Mutating a minibinder against a Vagococcus DUF3284 protein

The target is a DUF3284 domain-containing protein from Vagococcus.

Target sequence: MKISKELNIPATYFYNKLVESVLYDVRKNTGEGINETDLEGVEYVKQFGSKDFARVTIEKLVPNTAYAYSTSTNRNNFNASYEIKQTGEQSCLVEYEEKMISHGTLQKFNDSLFQFVLGKIKKKRFIKMLEQMEESY

Starting binder sequence: QIFIFFSSYLLFQLILEEIQAIKNGEASEEDVKEVKKFLKENGMLDHGLKFLLKFLLKKVRKKKKKKKKQ

The two are predicted to dock like this:
Amino acid sequence: MKISKELNIPATYFYNKLVESVLYDVRKNTGEGINETDLEGVEYVKQFGSKDFARVTIEKLVPNTAYAYSTSTNRNNFNASYEIKQTGEQSCLVEYEEKMISHGTLQKFNDSLFQFVLGKIKKKRFIKMLEQMEESY
Amino acid sequence: QIFIFFSSYLLFQLILEEIQAIKNGEASEEDVKEVKKFLKENGMLDHGLKFLLKFLLKKVRKKKKKKKKQ
């Protein structure tokens, strides 16, 4: 999934809110008071079900410009990246890309309607998140 | 206040991975129900996901019937 959206907020505001959320998640799941300056390269475990765990890695963190992370589960590897570009005094362009690579013997997906609906749900929720972040300004 | 946008989307994305595993026929009817419960408990169950999980449950049941006929 790729999304490109201009927001009526500066790049610094978007980046700072993103980092606040990342620090919250890291601290919640590790119990450690990790600061922004130590965040790149951090790896932690996140539980998302009774038997479901993900290893999360903070892959890239460039102030006001870029953020990337990855997850690894028994089923999938997932990568996500943000690129942030100032476009005006009170605006920025956010470019988001995610991709997932399935492990092992997973059968090829042939249900294009299911994938289409799932893709629409993901995009709608991500855009709503961006709009909520913009509205907090 | 702490903005939790990344934490919420990360959790949502991980749950969607579980939905895709169920779609691939790796999981049971009980797994669909557990995913639905988890989404509801975390305030993530909307109308779109509710309909998608209903469709998925129907597909899991059809696949189980085909295996019994073989």

All structures and binding effects here are computed predictions that would need confirming by experiment.

Trial 1 changes binder Asn24 to His, and the predicted complex seems about as tightly bound as before. Asn24, in the first helix, rests against target Phe109. The histidine keeps that contact and also reaches target Leu106, to no evident benefit. The starting design remains the parent sequence, the best so far, on which the next trial is built.

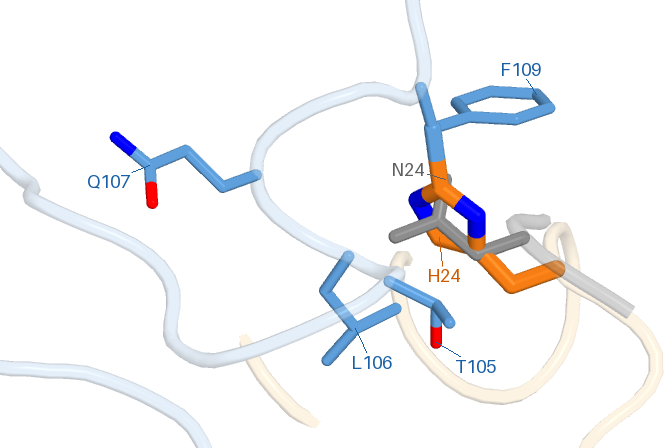
Binder Asn24 to His near target Leu106 and Phe109, with the old side chain gray, the new one orange and target residues blue. Dashes in these pictures mark polar contacts in a single prediction; the text follows the consensus of the predictions, so the two can differ.

Trial 2 combines Phe3 to Tyr with Leu10 to Ala, which is predicted to impair binding. In the parent sequence, Phe3 makes a backbone hydrogen bond to target Ser21, and Leu10 sits against target Lys46, Val56 and Tyr69. The mutant cannot be placed reliably on the target. Shortening the leucine could leave a gap, but the effects cannot be separated, and neither mutation is kept.

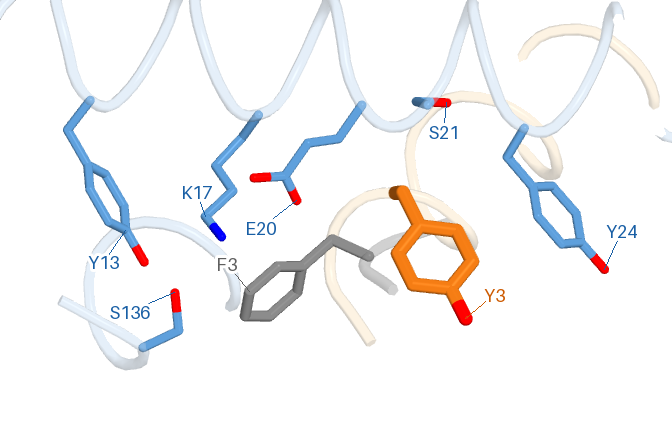
Binder Phe3 to Tyr near target Lys17, Glu20, Ser21 and Tyr24.

Trial 3 is Phe3 to Leu, and predicted affinity is essentially unaltered. Leucine retains the backbone hydrogen bond to target Ser21 and lies along target Glu20 and Tyr24. A backbone bond needs no particular side chain, which may explain the tolerance. The parent sequence stays.

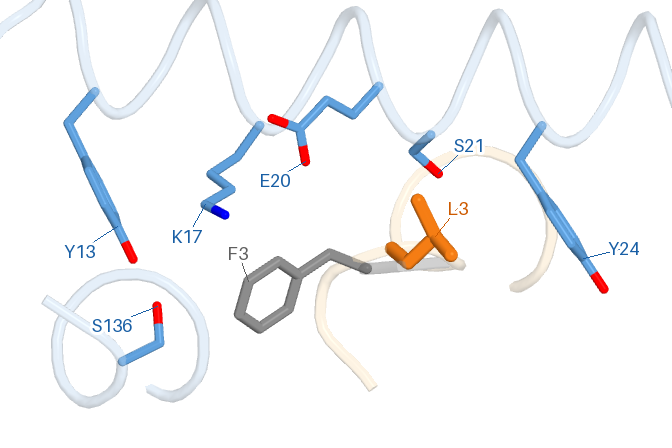
Binder Phe3 to Leu beside target Glu20, Ser21 and Tyr24.

With Phe6 to Gln, Ser7 to Asp and Leu10 to Asp in trial 4, the modelled complex seems far more loosely bound. Binder Phe6 had nestled among target Ser21, Val22, Asp25, Tyr67 and Tyr69, and binder Ser7 had hydrogen bonded to target Asp25. No dependable binding geometry emerges for the mutant. Plausibly, it hurts both to make two hydrophobic side chains polar and to bring negative charge near an aspartate. The set is discarded.

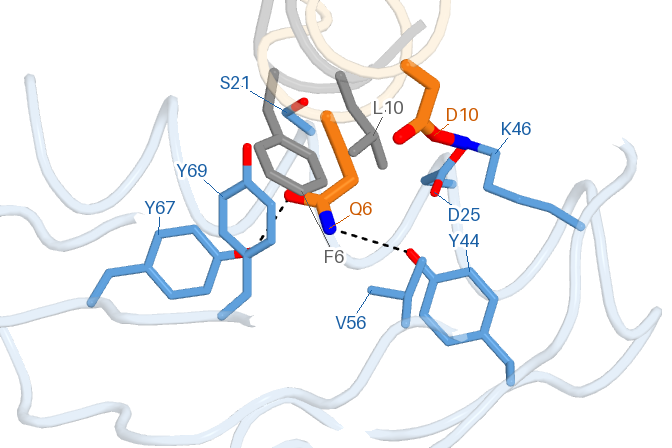
Binder Phe6 to Gln and Leu10 to Asp among target Ser21, Asp25, Lys46, Val56, Tyr67 and Tyr69.

Trial 5, Leu56 to Val in the binder's third helix, is expected to make little difference to binding. The smaller valine still meets target Phe114, so the extra length of leucine appears unnecessary. Elsewhere, binder Phe5 picks up target Phe126. The mutation is not carried forward.

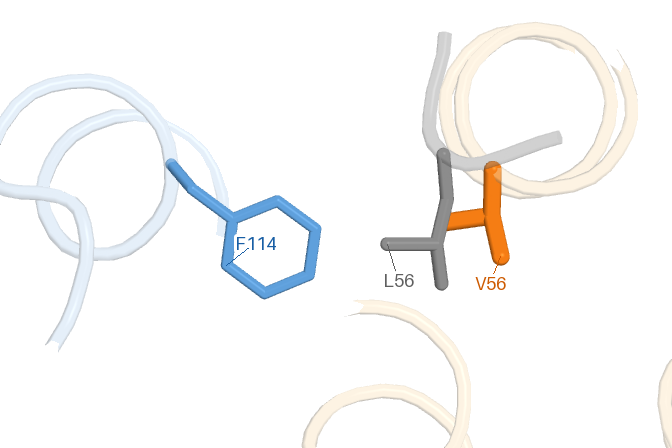
Binder Leu56 to Val next to target Phe114.

Trial 6 makes three loop mutations, Gln1 to Tyr, Glu26 to Tyr and Met44 to Glu, and predicted affinity is compromised. Beforehand, Gln1 has no consistent partner, Glu26 only grazes target Arg75, and Met44 forms a backbone hydrogen bond to target Arg125. The mutant's position on the target is uncertain, so contacts cannot identify the cause. All three are dropped.

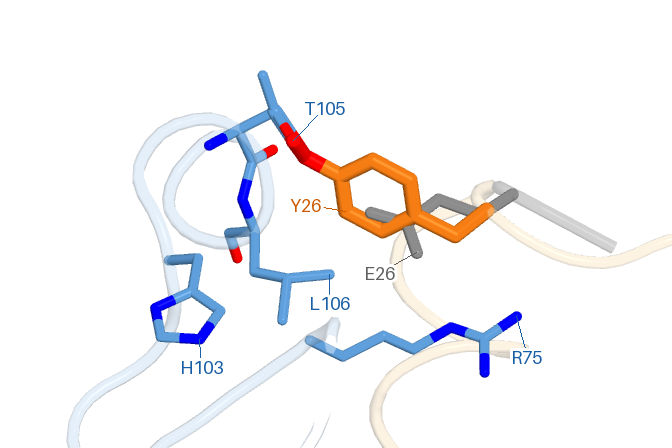
Binder Glu26 to Tyr near target Arg75, His103, Thr105 and Leu106.

With Lys23 to His in trial 7, the predicted complex seems more tightly bound. Both side chains, late in the first helix, lie against target Asp111 and Phe114, but histidine gives up the lysine's salt bridge to Asp111. A compact ring may suit the neighboring phenylalanine better than a flexible charged chain, though the contacts alone don't explain the gain. His23 enters the parent sequence.

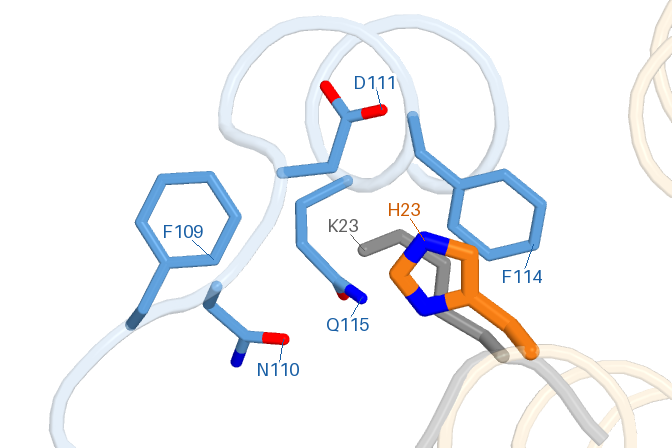
Binder Lys23 to His beside target Asp111 and Phe114.

Trial 8, Phe3 to Lys, leaves modelled binding about where it was. The backbone hydrogen bond to target Ser21 survives again, and the lysine touches target Glu20 without forming a salt bridge. As with leucine, the aromatic ring seems dispensable. The parent sequence keeps Phe3.

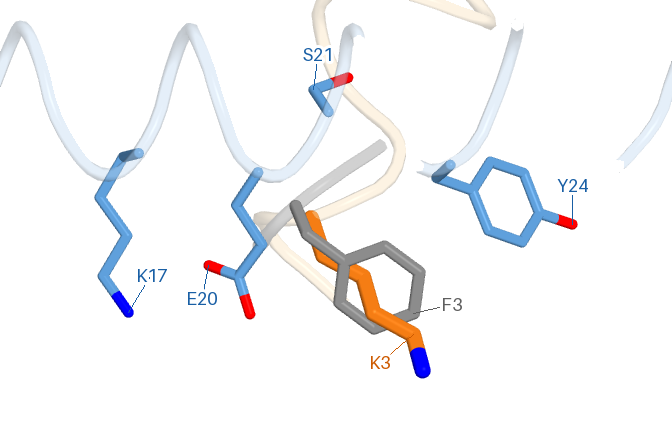
Binder Phe3 to Lys near target Glu20 and Ser21.

For Phe6 to Trp, Leu14 to Arg and Phe51 to Lys in trial 9, predicted affinity falls. Tryptophan keeps the phenylalanine's partners and adds target Leu18. Arg14 stays against target Phe48 and forms a salt bridge with target Asp52, but loses the leucine's contact with target Ala54. Lys51 gives up a faint contact with target Val117.

Elsewhere, binder Leu10 loses target Val56 and binder Glu34 loses its hydrogen bond to target Ser50, while binder Phe12 and Met44 gain contacts. The bulkier residues may unsettle the first helix, but none can be singled out, and none is kept.

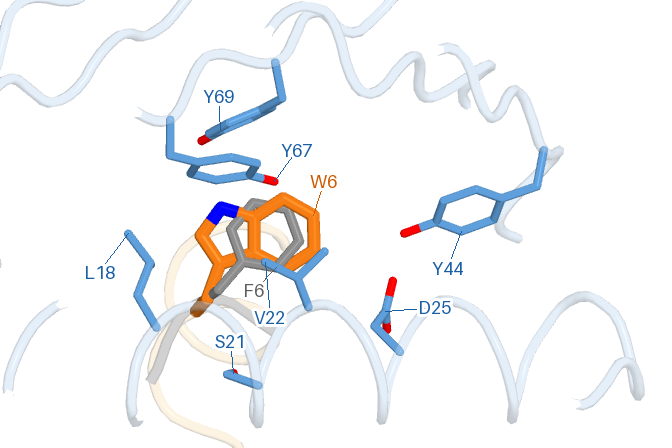
Binder Phe6 to Trp among target Leu18, Ser21, Val22, Asp25, Tyr67 and Tyr69.

With Phe55 to Arg in trial 10, the computed complex seems more tightly bound. The phenylalanine, in the third helix, touches only target Phe114. Arginine keeps that contact, extends to target Leu113 and forms a salt bridge with target Asp111. Its hydrocarbon stem and charged tip probably suit a hydrophobic patch with an acidic edge. Among other shifts, binder Gln13 gains a hydrogen bond to target Tyr69. Arg55 is carried forward.

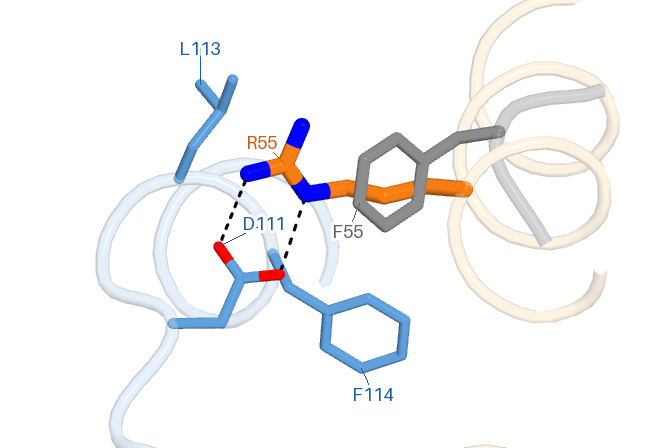
Binder Phe55 to Arg against target Asp111, Leu113 and Phe114.

Trial 11 pairs Phe3 to Lys with Ala21 to Ser and is predicted to improve binding. Lys3 retains a backbone hydrogen bond to target Ser21 but loses the phenylalanine's contact with target Lys17. The binder's new Ser21 stays against target Arg75 and adds a hydrogen bond to target Asn76, while binder Glu17 gains a salt bridge to target Lys122, despite also nearing target Glu98. Since Lys3 alone was neutral in an earlier parent, the serine is the likelier contributor, though it is not tested alone. Both join the parent sequence.

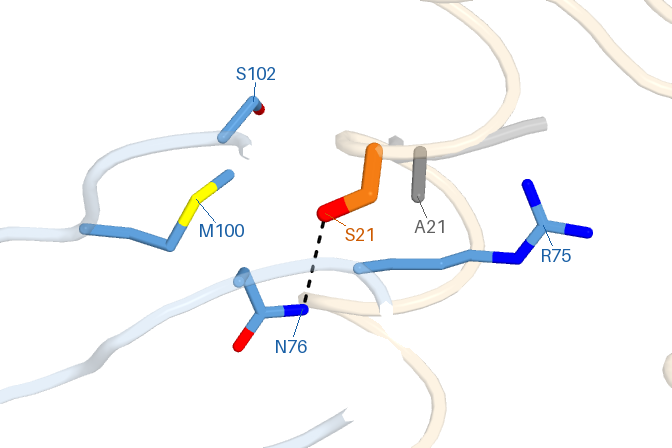
Binder Ala21 to Ser beside target Arg75 and Asn76.

For Leu10 to Gln with Asn24 to Lys in trial 12, predicted affinity is severely compromised. Gln10 hydrogen bonds to target Lys46 and still touches Tyr69, but loses Val56. Lys24 keeps the hydrogen bond to target Ser102 that Asn24 now makes, but not its backbone bond to target Gln107. The hydrogen bonds from binder Ser7 to target Asp25 and binder Gln13 to target Tyr69 also disappear, suggesting a poorer fit along the helix. The pair is rejected.

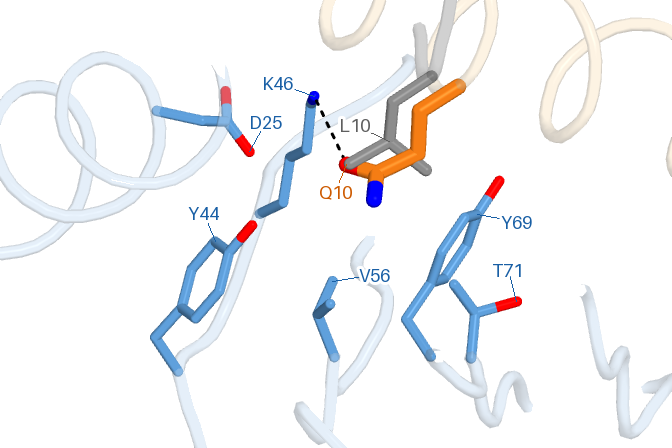
Binder Leu10 to Gln among target Lys46, Val56 and Tyr69.

With Leu10 to Gln alone in trial 13, the modelled complex seems more loosely bound. Glutamine touches target Val56 and Tyr69 and hydrogen bonds to Lys46, yet the same bonds from binder Ser7 and Gln13 are lost. A polar amide apparently cannot replace leucine on this largely hydrophobic surface, consistent with the losses in the variants carrying Ala or Asp here. The drop is smaller than in trial 12, implying that Lys24 added to the cost there. Leu10 stays.

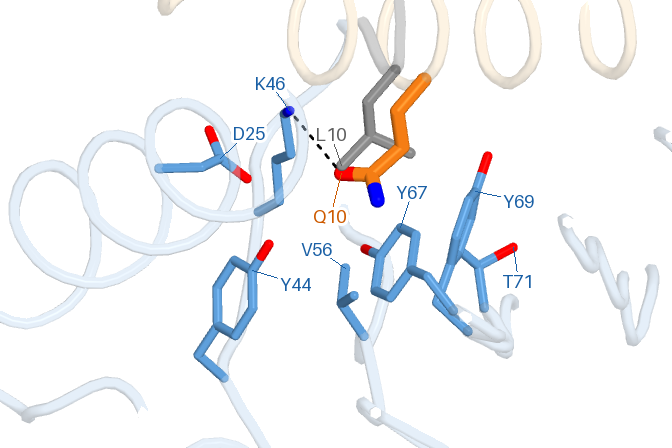
Binder Leu10 to Gln near target Asp25, Lys46, Val56 and Tyr69.

Trial 14 combines Gln13 to Ala, Gln20 to Tyr and Ile22 to Met, and is expected to impair binding. Alanine loses the glutamine's hydrogen bond to target Tyr69 and only brushes target Phe78. Tyr20 keeps target Met100 and Leu118 as neighbors, and Met22 keeps target Arg75. Elsewhere, binder Tyr9 and His23 gain hydrogen bonds, and binder Asn24 loses its bond to target Ser102. Truncating Gln13 is a plausible but unproven cause. The parent sequence is unchanged.

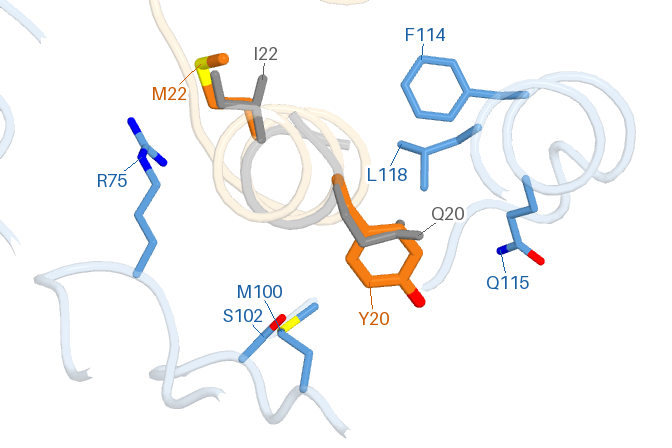
Binder Gln20 to Tyr and Ile22 to Met near target Arg75, Met100 and Leu118.

For Phe5 to Leu, Ile22 to Met and Lys59 to Met in trial 15, predicted affinity improves. Leu5 keeps target Gln132 and Met133 and adds Met129, perhaps because a branched aliphatic chain fits well between the methionines. Met22 rests against target Arg75 as isoleucine did. Met59 gives up the lysine's hydrogen bond to target Gln107 and just skims target Phe109. Binder His23 also gains a hydrogen bond to target Asp111. The credit cannot be divided, and all three are carried forward.

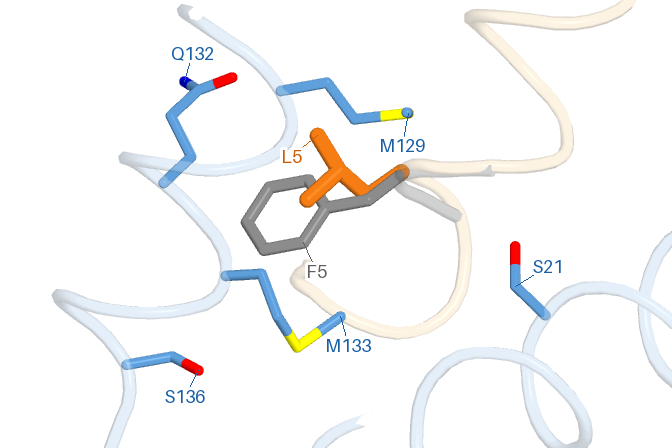
Binder Phe5 to Leu against target Met129, Gln132 and Met133.

With Glu34 to Asp in trial 16, the predicted complex seems about as tightly bound. Shortening this second-helix side chain removes its hydrogen bond to target Ser50, and binder Gln13 loses one to target Glu98. Those bonds evidently add little, perhaps because water can replace them. The parent sequence keeps Glu34.

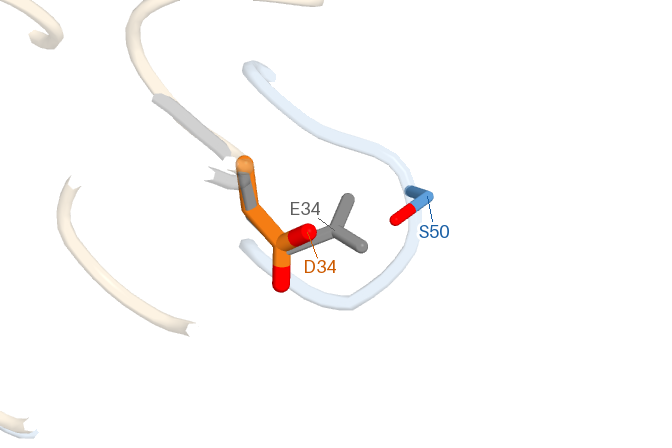
Binder Glu34 to Asp near target Ser50.

Trial 17, Ser7 to Ala, is predicted to make little difference to binding. Alanine loses the hydrogen bond to target Asp25 but still fits against Tyr24 and Asp25 and keeps the backbone bond to target Ser21. Small size may matter more here than the hydroxyl, so losing that bond probably does not by itself explain the Gln10 results. Ser7 is retained.

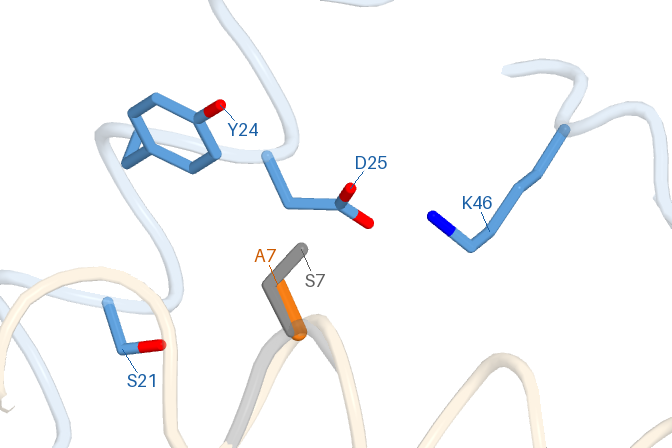
Binder Ser7 to Ala beside target Ser21, Tyr24 and Asp25.

For Gln20 to Asn with Phe38 to Ala in trial 18, expected affinity is about unaltered. Asn20 keeps target Met100 and Leu118 and adds a hydrogen bond to target Gln115. Ala38 hardly reaches target Phe48 and Gly49, which the phenylalanine had covered, and binder Asn24 loses its bond to target Ser102. Either both mutations are mild or their effects cancel. Neither is adopted.

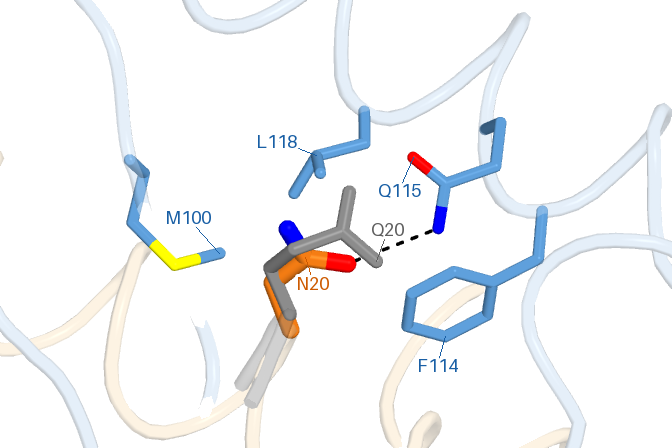
Binder Gln20 to Asn among target Met100, Gln115 and Leu118.

The best design overall comes from trial 15 and carries Lys3, Leu5, Ser21, Met22, His23, Arg55 and Met59. It is predicted to bind far better than the starting design, with a confidently modelled interface.

Final binder sequence: QIKILFSSYLLFQLILEEIQSMHNGEASEEDVKEVKKFLKENGMLDHGLKFLLKRLLKMVRKKKKKKKKQ

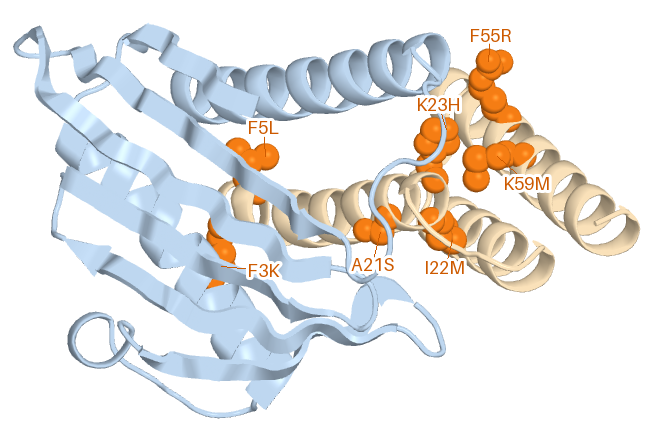
The whole final complex, with the target pale blue, the binder pale orange and side chains that differ from the start as orange spheres.

For this target, the predictions favor a long first helix with a hydrophobic face. Leu10, against target Lys46, Val56 and Tyr69, has the most direct support. Binder Phe6, which ends up among target Phe14, Leu18, Tyr82, Met129 and Met133, and binder Leu14, beside target Phe48 and Ala54, also look worth keeping, as does Gln13, which now hydrogen bonds to target Tyr96 and Glu98, though these three were only mutated in groups. Leucine at binder position 5 appears to suit the target's methionines, and binder Leu16 and Leu52 cover target Leu118 and Ile121.

Around that core, the predictions favor His23 and Arg55 where target Asp111 adjoins Phe114, and probably a small hydrogen-bonding residue at binder position 21, facing target Asn76. Binder position 3 accepts Phe, Leu or Lys, position 7 Ser or Ala, position 34 Glu or Asp, and position 56 Leu or Val. The modelled results argue against polar or charged replacements on the hydrophobic face, even ones that gain a hydrogen bond or salt bridge, and, more tentatively, against lysine at binder position 24.